# Reading a minibinder's interface with a histidine kinase

The target is a histidine kinase from Segatella, possibly just one domain: MIRVFQTFLDKRNIPSSFVDEQRTMLHFTIDNINYLFSYNFNEDPVYVRIIIPNAGEVDLDKPEAVRMLYDLTNTYKVGKAYAANGQVWFSTEAFIYIKEEVDPLFQRMIQVLHDMLNQYRLKYNGSKSK

The starting binder has 73 residues: MTVEERMRESAEKIAGEPPGVEEAAAAFVIDLVAELAAEQGLSRAEQARRIPRYYRETMEMVREAQRERRRRQ

Modelled complex:
Amino acid sequence: MIRVFQTFLDKRNIPSSFVDEQRTMLHFTIDNINYLFSYNFNEDPVYVRIIIPNAGEVDLDKPEAVRMLYDLTNTYKVGKAYAANGQVWFSTEAFIYIKEEVDPLFQRMIQVLHDMLNQYRLKYNGSKSK
Amino acid sequence: MTVEERMRESAEKIAGEPPGVEEAAAAFVIDLVAELAAEQGLSRAEQARRIPRYYRETMEMVREAQRERRRRQ
């Protein structure tokens, strides 16, 4: 699965590199936004996740922050917005039963994350991309 | 702070954040290497070589921190 995703990125001239020696996680960048792609070798059907980490500061002790994360998650199909280490994260996940035509799936997964990030930045005045 | 000190501080925070500990370590290491690249002029190839090593080291510290948390409970 990871080589299939690398091929998807290569077709689009998107550089990537492995995060780990076991080659279970890829880092890639689109328009200065960091993405992670992760793959679990031990699952059937294959489980994949695409993530935008550290999108901006967030304080879960503030009820407006919790409401924001809820609204973002509730707005986008198959997308999740959550907090980790004081930062906003976006993720989307899929189980892959049919390995043919995964390019449209990967494109859709990235588009969901891009749209969530844009909504976060525009509506909630989220942090600048790092 | 040294790279090792930054890794240890971040590993302590990550150890308390299930699920997704591996992704949190990855995100930290990516940001760390990007900062070092800006400061030291690292090429993309140099960055790509450092990321897996720093990720391994950070995860070792995360696992240590997780064990420490269990002992305190």
């Amino acid at each position: 699965m990871i080589r299939v995703f690398q091929t998807f990125l290569d077709k689009r001239n998107i550089p990537s590199s492995f995060v780990d020696e076991q080659r279970t996680m890829l880092h890639f960048t689109i328009d200065n936004i960091n993405y992670l792609f992760s793959y679990n070798f031990n699952e059937d059907p294959v489980y994949v996740r695409i993530i935008i980490p550290n999108a901006g500061e967030v304080d879960l002790d503030k009820p407006e922050a919790v409401r924001m994360l809820y609204d973002l998650t509730n707005t986008y199909k198959v997308g999740k917005a959550y907090a980790a280490n004081g930062q906003v994260w976006f993720s989307t996940e899929a189980f892959i039963y049919i390995k043919e035509e995964v390019d449209p799936l990967f494109q859709r997964m990235i588009q969901v994350l891009h749209d969530m990030l844009n909504q976060y930045r525009l509506k909630y005045n989220g942090s600048k991309s790092k | 702070m040294t790279v090792e000190e930054r890794m240890r501080e971040s590993a302590e925070k990550i150890a308390g954040e299930p699920p997704g500990v591996e992704e949190a370590a990855a995100a930290f290491v990516i940001d760390l290497v990007a900062e070092l690249a800006a400061e030291q002029g690292l090429s993309r190839a140099e960055q790509a070589r450092r990321i897996p090593r720093y990720y391994r080291e950070t995860m070792e510290m995360v696992r240590e921190a997780q064990r420490e948390r269990r002992r305190r409970q």

The site is a patch of target strands and neighbouring loops. Binder helix 2 lies across the target's M25, H27, L36 and W89, while helix 3 meets its V19, D20 and E21. Every structure and binding effect here, however plausible, is computed rather than measured.

Each design adds swaps to the current lead, the best binder so far, and is compared with it. All swaps are in the binder.

## Helix 2 and its surroundings

Does A26P+R44K affect how the binder holds the target?

Result: It seems to, and predicted binding weakens. In helix 2, P26 keeps alanine's contacts with target V19, M25 and L36, while position 44 in helix 3 makes no lasting contact either way. The contacts don't explain the drop, but proline cannot donate a backbone hydrogen bond and may strain the helix.

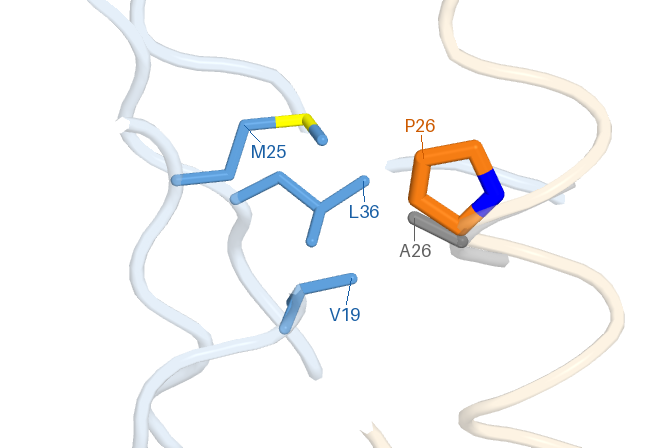
A26P beside target V19, M25 and L36, with the old side chain gray, the new one orange and target residues blue. Dashes in these pictures mark polar contacts in a single prediction; the description keeps to bonds found in a majority of the models.

Will the target be bound less tightly after E17F+A27P?

Result: Yes, far less tightly, by prediction. Loop position 17 still meets target N85, and P27 still meets target P53 and W89. However, binder A26 loses target M25, I30 loses L36, and D31 loses its hydrogen bond to N54. Proline may distort helix 2, though F17 could contribute.

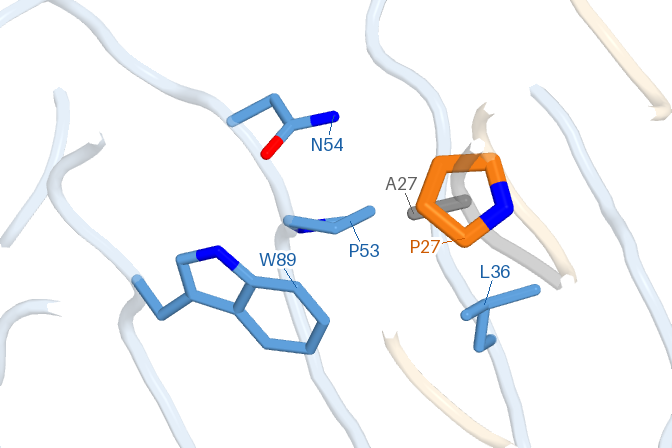
A27P with target L36, P53, N54 and W89.

How does A26T+I30F fare against the current lead?

Result: Far worse, and the prediction yields no reliable bound arrangement. In the lead, A26 rests against target V19, M25 and L36, and I30 against H27 and L36. Both swaps add bulk to this face of helix 2, so crowding is plausible, but neither can be singled out.

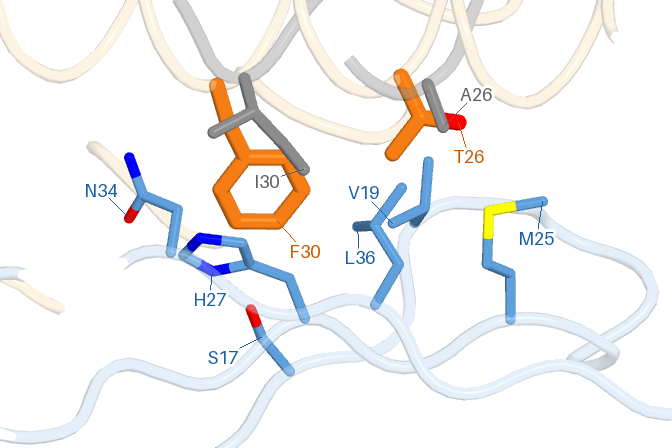
A26T+I30F with target V19, M25, H27 and L36.

Can we order A24Y+I30S without worrying about losing binding?

Result: No, binding is expected to drop. Y24 in helix 2 adds target A84 to alanine's contact with W89. Small, polar S30 keeps target H27 but gives up L36, and binder P52 leaves target V19. The lost nonpolar packing may outweigh anything tyrosine adds.

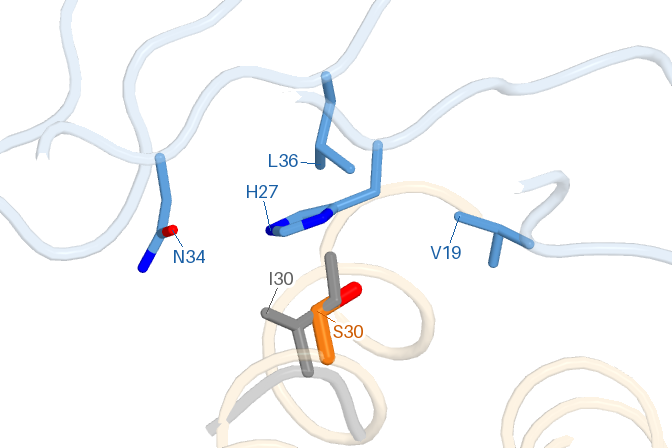
I30S with target V19, H27, N34 and L36.

## The flanking helices and the central face

Can I14E+Y55L out-bind the current lead?

Result: No, it is predicted to fall far short. Position 14 in helix 1 only grazes target N85 before and after, and L55 in helix 3 keeps tyrosine's partners, target V19 and D20. Binder A26 and I30 both lose target L36, while new contacts form with M25, V19 and D20. The binder may sit differently without the broad ring, or the new charge may disturb its fold.

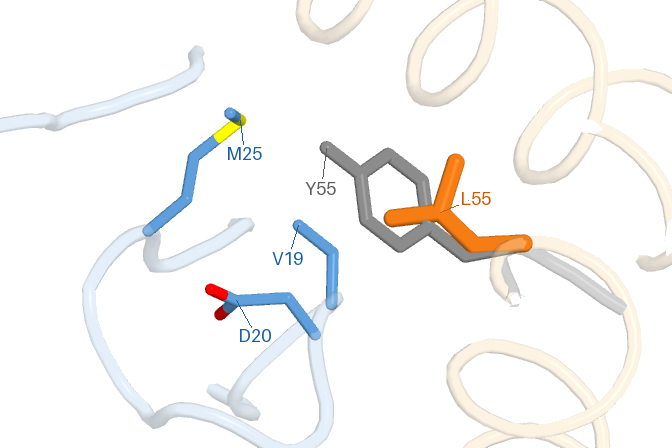
Y55L with target V19, D20 and M25.

Does K13R+I30V change binding?

Result: It doesn't appear to in the prediction. In helix 1, R13 settles against target N85, which lysine only brushed. V30 keeps target H27 but no longer reaches L36. Valine, still branched and nonpolar, may be an adequate substitute, or a gain and a loss may cancel. The lead stays.

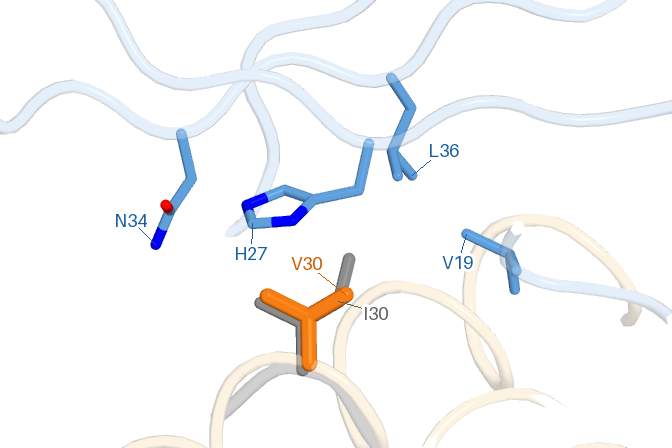
I30V with target V19, H27, N34 and L36.

Does A27I+P52V loosen the hold on the target?

Result: Yes, the modelled hold is weaker. I27 keeps target P53 and W89 and adds L36. Binder E23 also gains that leucine, but I30 loses it. In helix 3, position 52 trades target V19 for E21. A larger residue at 27 may displace its neighbour's packing, though V52 could also be responsible.

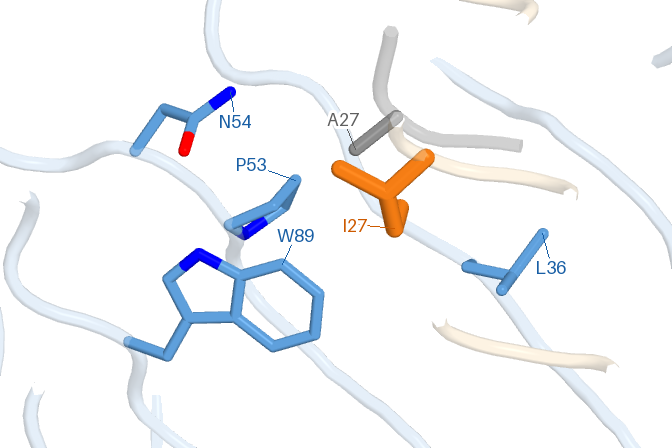
A27I with target L36, P53, N54 and W89.

How does A24I+P52F compare?

Result: It fares better in the prediction and becomes the current lead. Where alanine met only target W89, I24 also covers A84 and N85. F52 lies against target D20 and E21 instead of V19. Binder E23 gains a hydrogen bond to target S38, while A26 loses V19. Both larger nonpolar side chains plausibly bury more surface, but their shares are unknown.

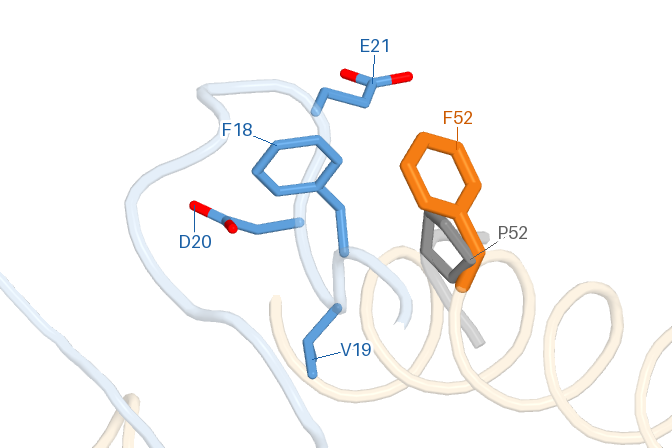
P52F with target F18, V19, D20 and E21.

## Helix 1, the loop and the interface's edges

Is K13R+P19A safe to order without losing binding?

Result: Yes, binding is predicted to improve, and this becomes the lead, carrying A24I+P52F along. Position 13 only skims target N85 with either residue, loop position 19 has no stable contact, and binder D31 loses a salt bridge to target K128. These contacts don't explain the gain. Removing proline might let the loop settle differently.

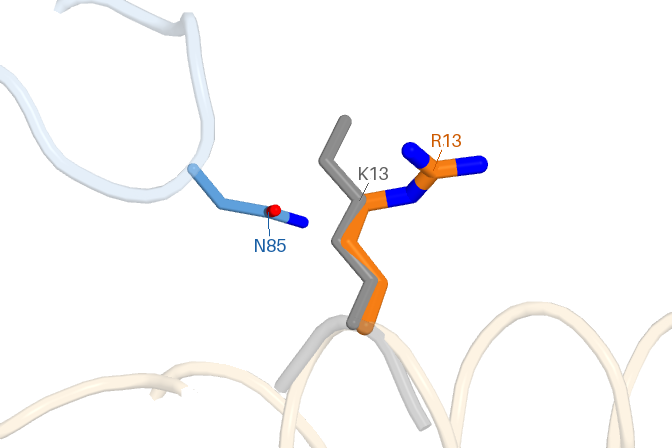
K13R beside target N85.

Can E9A+A27G bind more tightly than the lead?

Result: No, the prediction is about a tie, so the lead stays. Position 9 in helix 1 has no regular target partner either way. G27 gives up alanine's packing against target P53 and W89 but makes a backbone hydrogen bond to N54. Close backbone approach may make up for the missing methyl group.

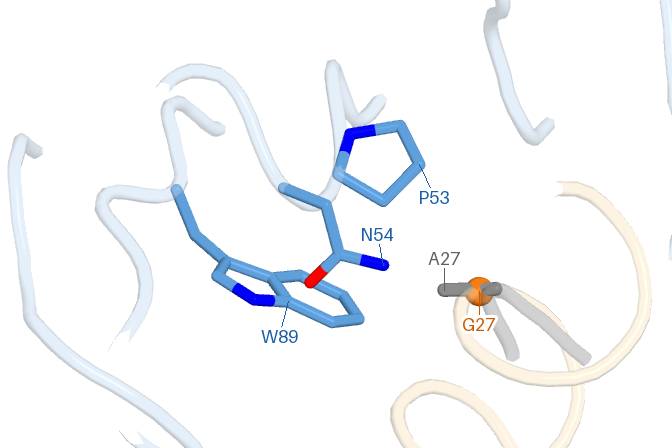
A27G with target P53, N54 and W89.

Does E17Q+F52R make a difference to binding?

Result: Apparently not in the prediction, and the lead is kept. Position 17 remains at the fringe of target N85. R52 gives up phenylalanine's packing on target D20 and E21 and only brushes F18, V19 and E21, forming no salt bridge despite the nearby acids. The ring at 52 therefore looks dispensable.

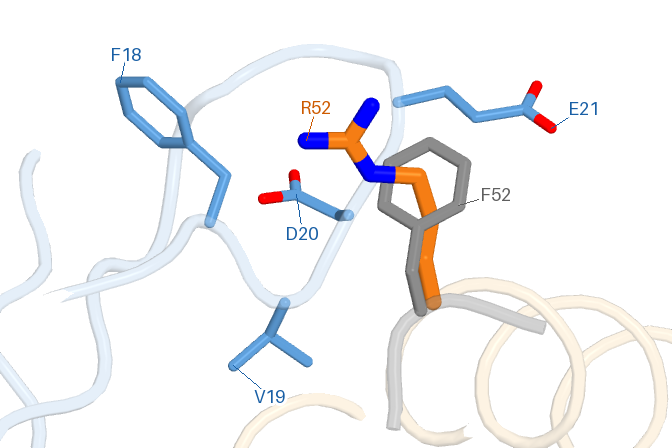
F52R with target F18, V19, D20 and E21.

## Helix 2 and its helix 3 neighbours

Will I30A+D31S leave the target less tightly bound?

Result: Yes, predicted binding is much weaker. In this lead I30 touches target H27, N34 and L36, whereas alanine keeps only H27. S31 loses aspartate's hydrogen bond to target N54. Binder E17 moves closer to target N85, but that apparently cannot offset losing nonpolar packing and a polar anchor together.

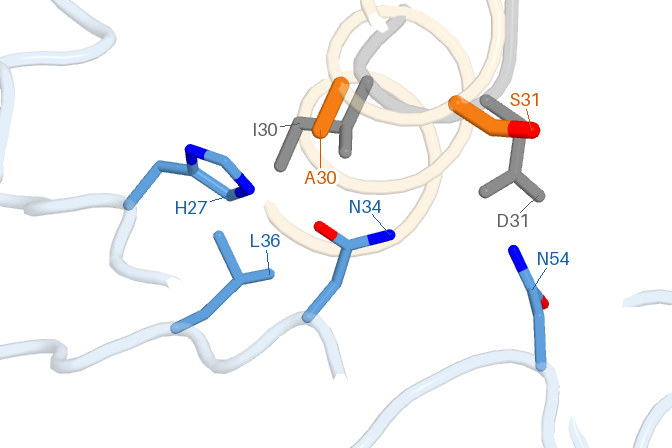
I30A+D31S with target H27, N34, L36 and N54.

How would you sum up I24A+A27V against the lead?

Result: It fares far worse in the prediction. Back at alanine, position 24 loses target A84 and N85 and scarcely reaches W89. V27 keeps target P53 and W89, but binder E23 loses W89 and I30 loses N34 and L36. New contacts form with target L36 and V19, suggesting that helix 2 shifts when bulk is removed at 24 and added at 27.

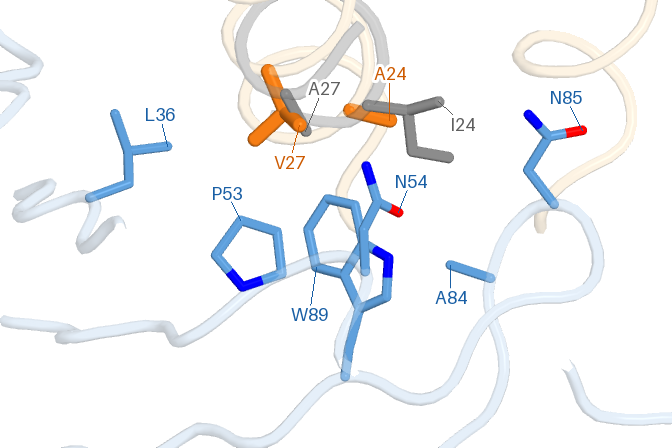
I24A+A27V with target L36, P53, A84, N85 and W89.

Can we order A27N+I51A and expect binding to hold?

Result: No, a large drop is predicted. N27 keeps target P53 and W89, while A51 in helix 3 nearly loses isoleucine's contact with target V19. Binder A26 loses target L36, I30 loses N34, and D31 loses its bond to N54, although contacts appear with V19 and F18. Crowding at 27 and a gap at 51 could each unseat the binder.

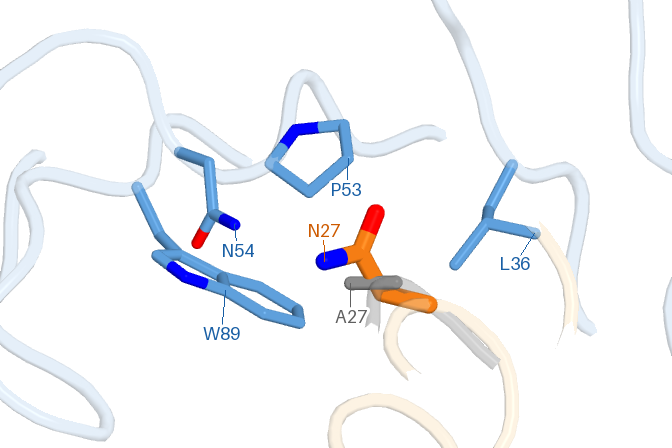
A27N with target L36, P53, N54 and W89.

Could E17H+F28T beat the lead?

Result: No, it is predicted to do far worse, with no trustworthy placement on the target. In the lead, E17 only grazes target N85 and F28 only grazes N54, so direct contacts explain little. Perhaps the ring at 28 supports helix 2 or the binder's fold, though H17 may also matter.

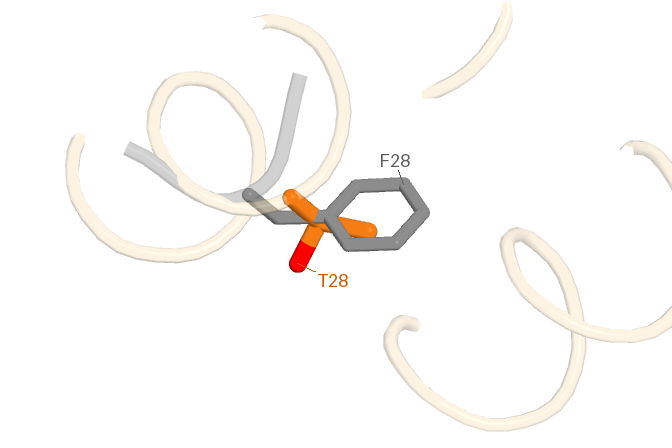
F28T laid onto the earlier design's pose, with no target residue close enough to draw.

Does F28Y+I51V alter binding?

Result: It doesn't seem to, as predicted binding is about level and the lead stands. Y28 brushes target N54 as phenylalanine did, and V51 keeps the contact with target V19. Retaining a ring at 28 and a branched nonpolar residue at 51 seems sufficient.

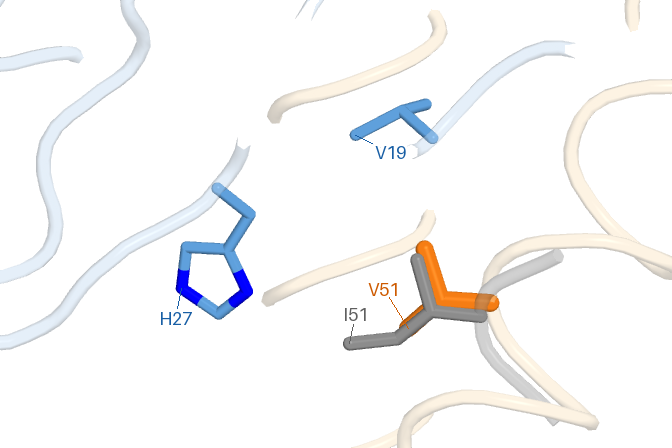
I51V with target V19 and H27.

## What this target wants

The best design carries K13R+P19A+A24I+P52F and is predicted to bind far better than the start: MTVEERMRESAERIAGEPAGVEEIAAAFVIDLVAELAAEQGLSRAEQARRIFRYYRETMEMVREAQRERRRRQ

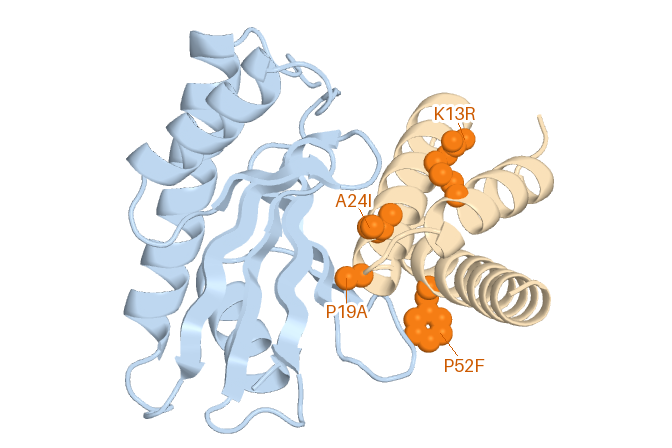
The whole final complex, with the target pale blue, the binder pale orange and side chains that differ from the start as orange spheres.

The predictions favor a close-fitting helix 2, though paired swaps make each position's role an inference. They favor isoleucine at binder 24, covering target A84, N85 and W89, and small residues at 26 and 27: alanine at 26 against target M25 and L36, and alanine or glycine at 27 near P53 and W89. Position 30 suits isoleucine, or perhaps valine, beside target H27. Binder D31 hydrogen-bonds to target N54, and an aromatic residue appears useful at 28.

In helix 3, they favor isoleucine or valine at 51 against target V19, and tyrosine at 55 over V19, D20 and M25. Position 52 accepts phenylalanine or arginine. Two salt bridges persist in the final model, binder E23 to target R49 and binder R56 to target E21, though neither residue was swapped.

The predictions argue against proline or extra bulk at 26 and 27, alanine, serine or phenylalanine at 30, and trimming 24 or 51 to alanine.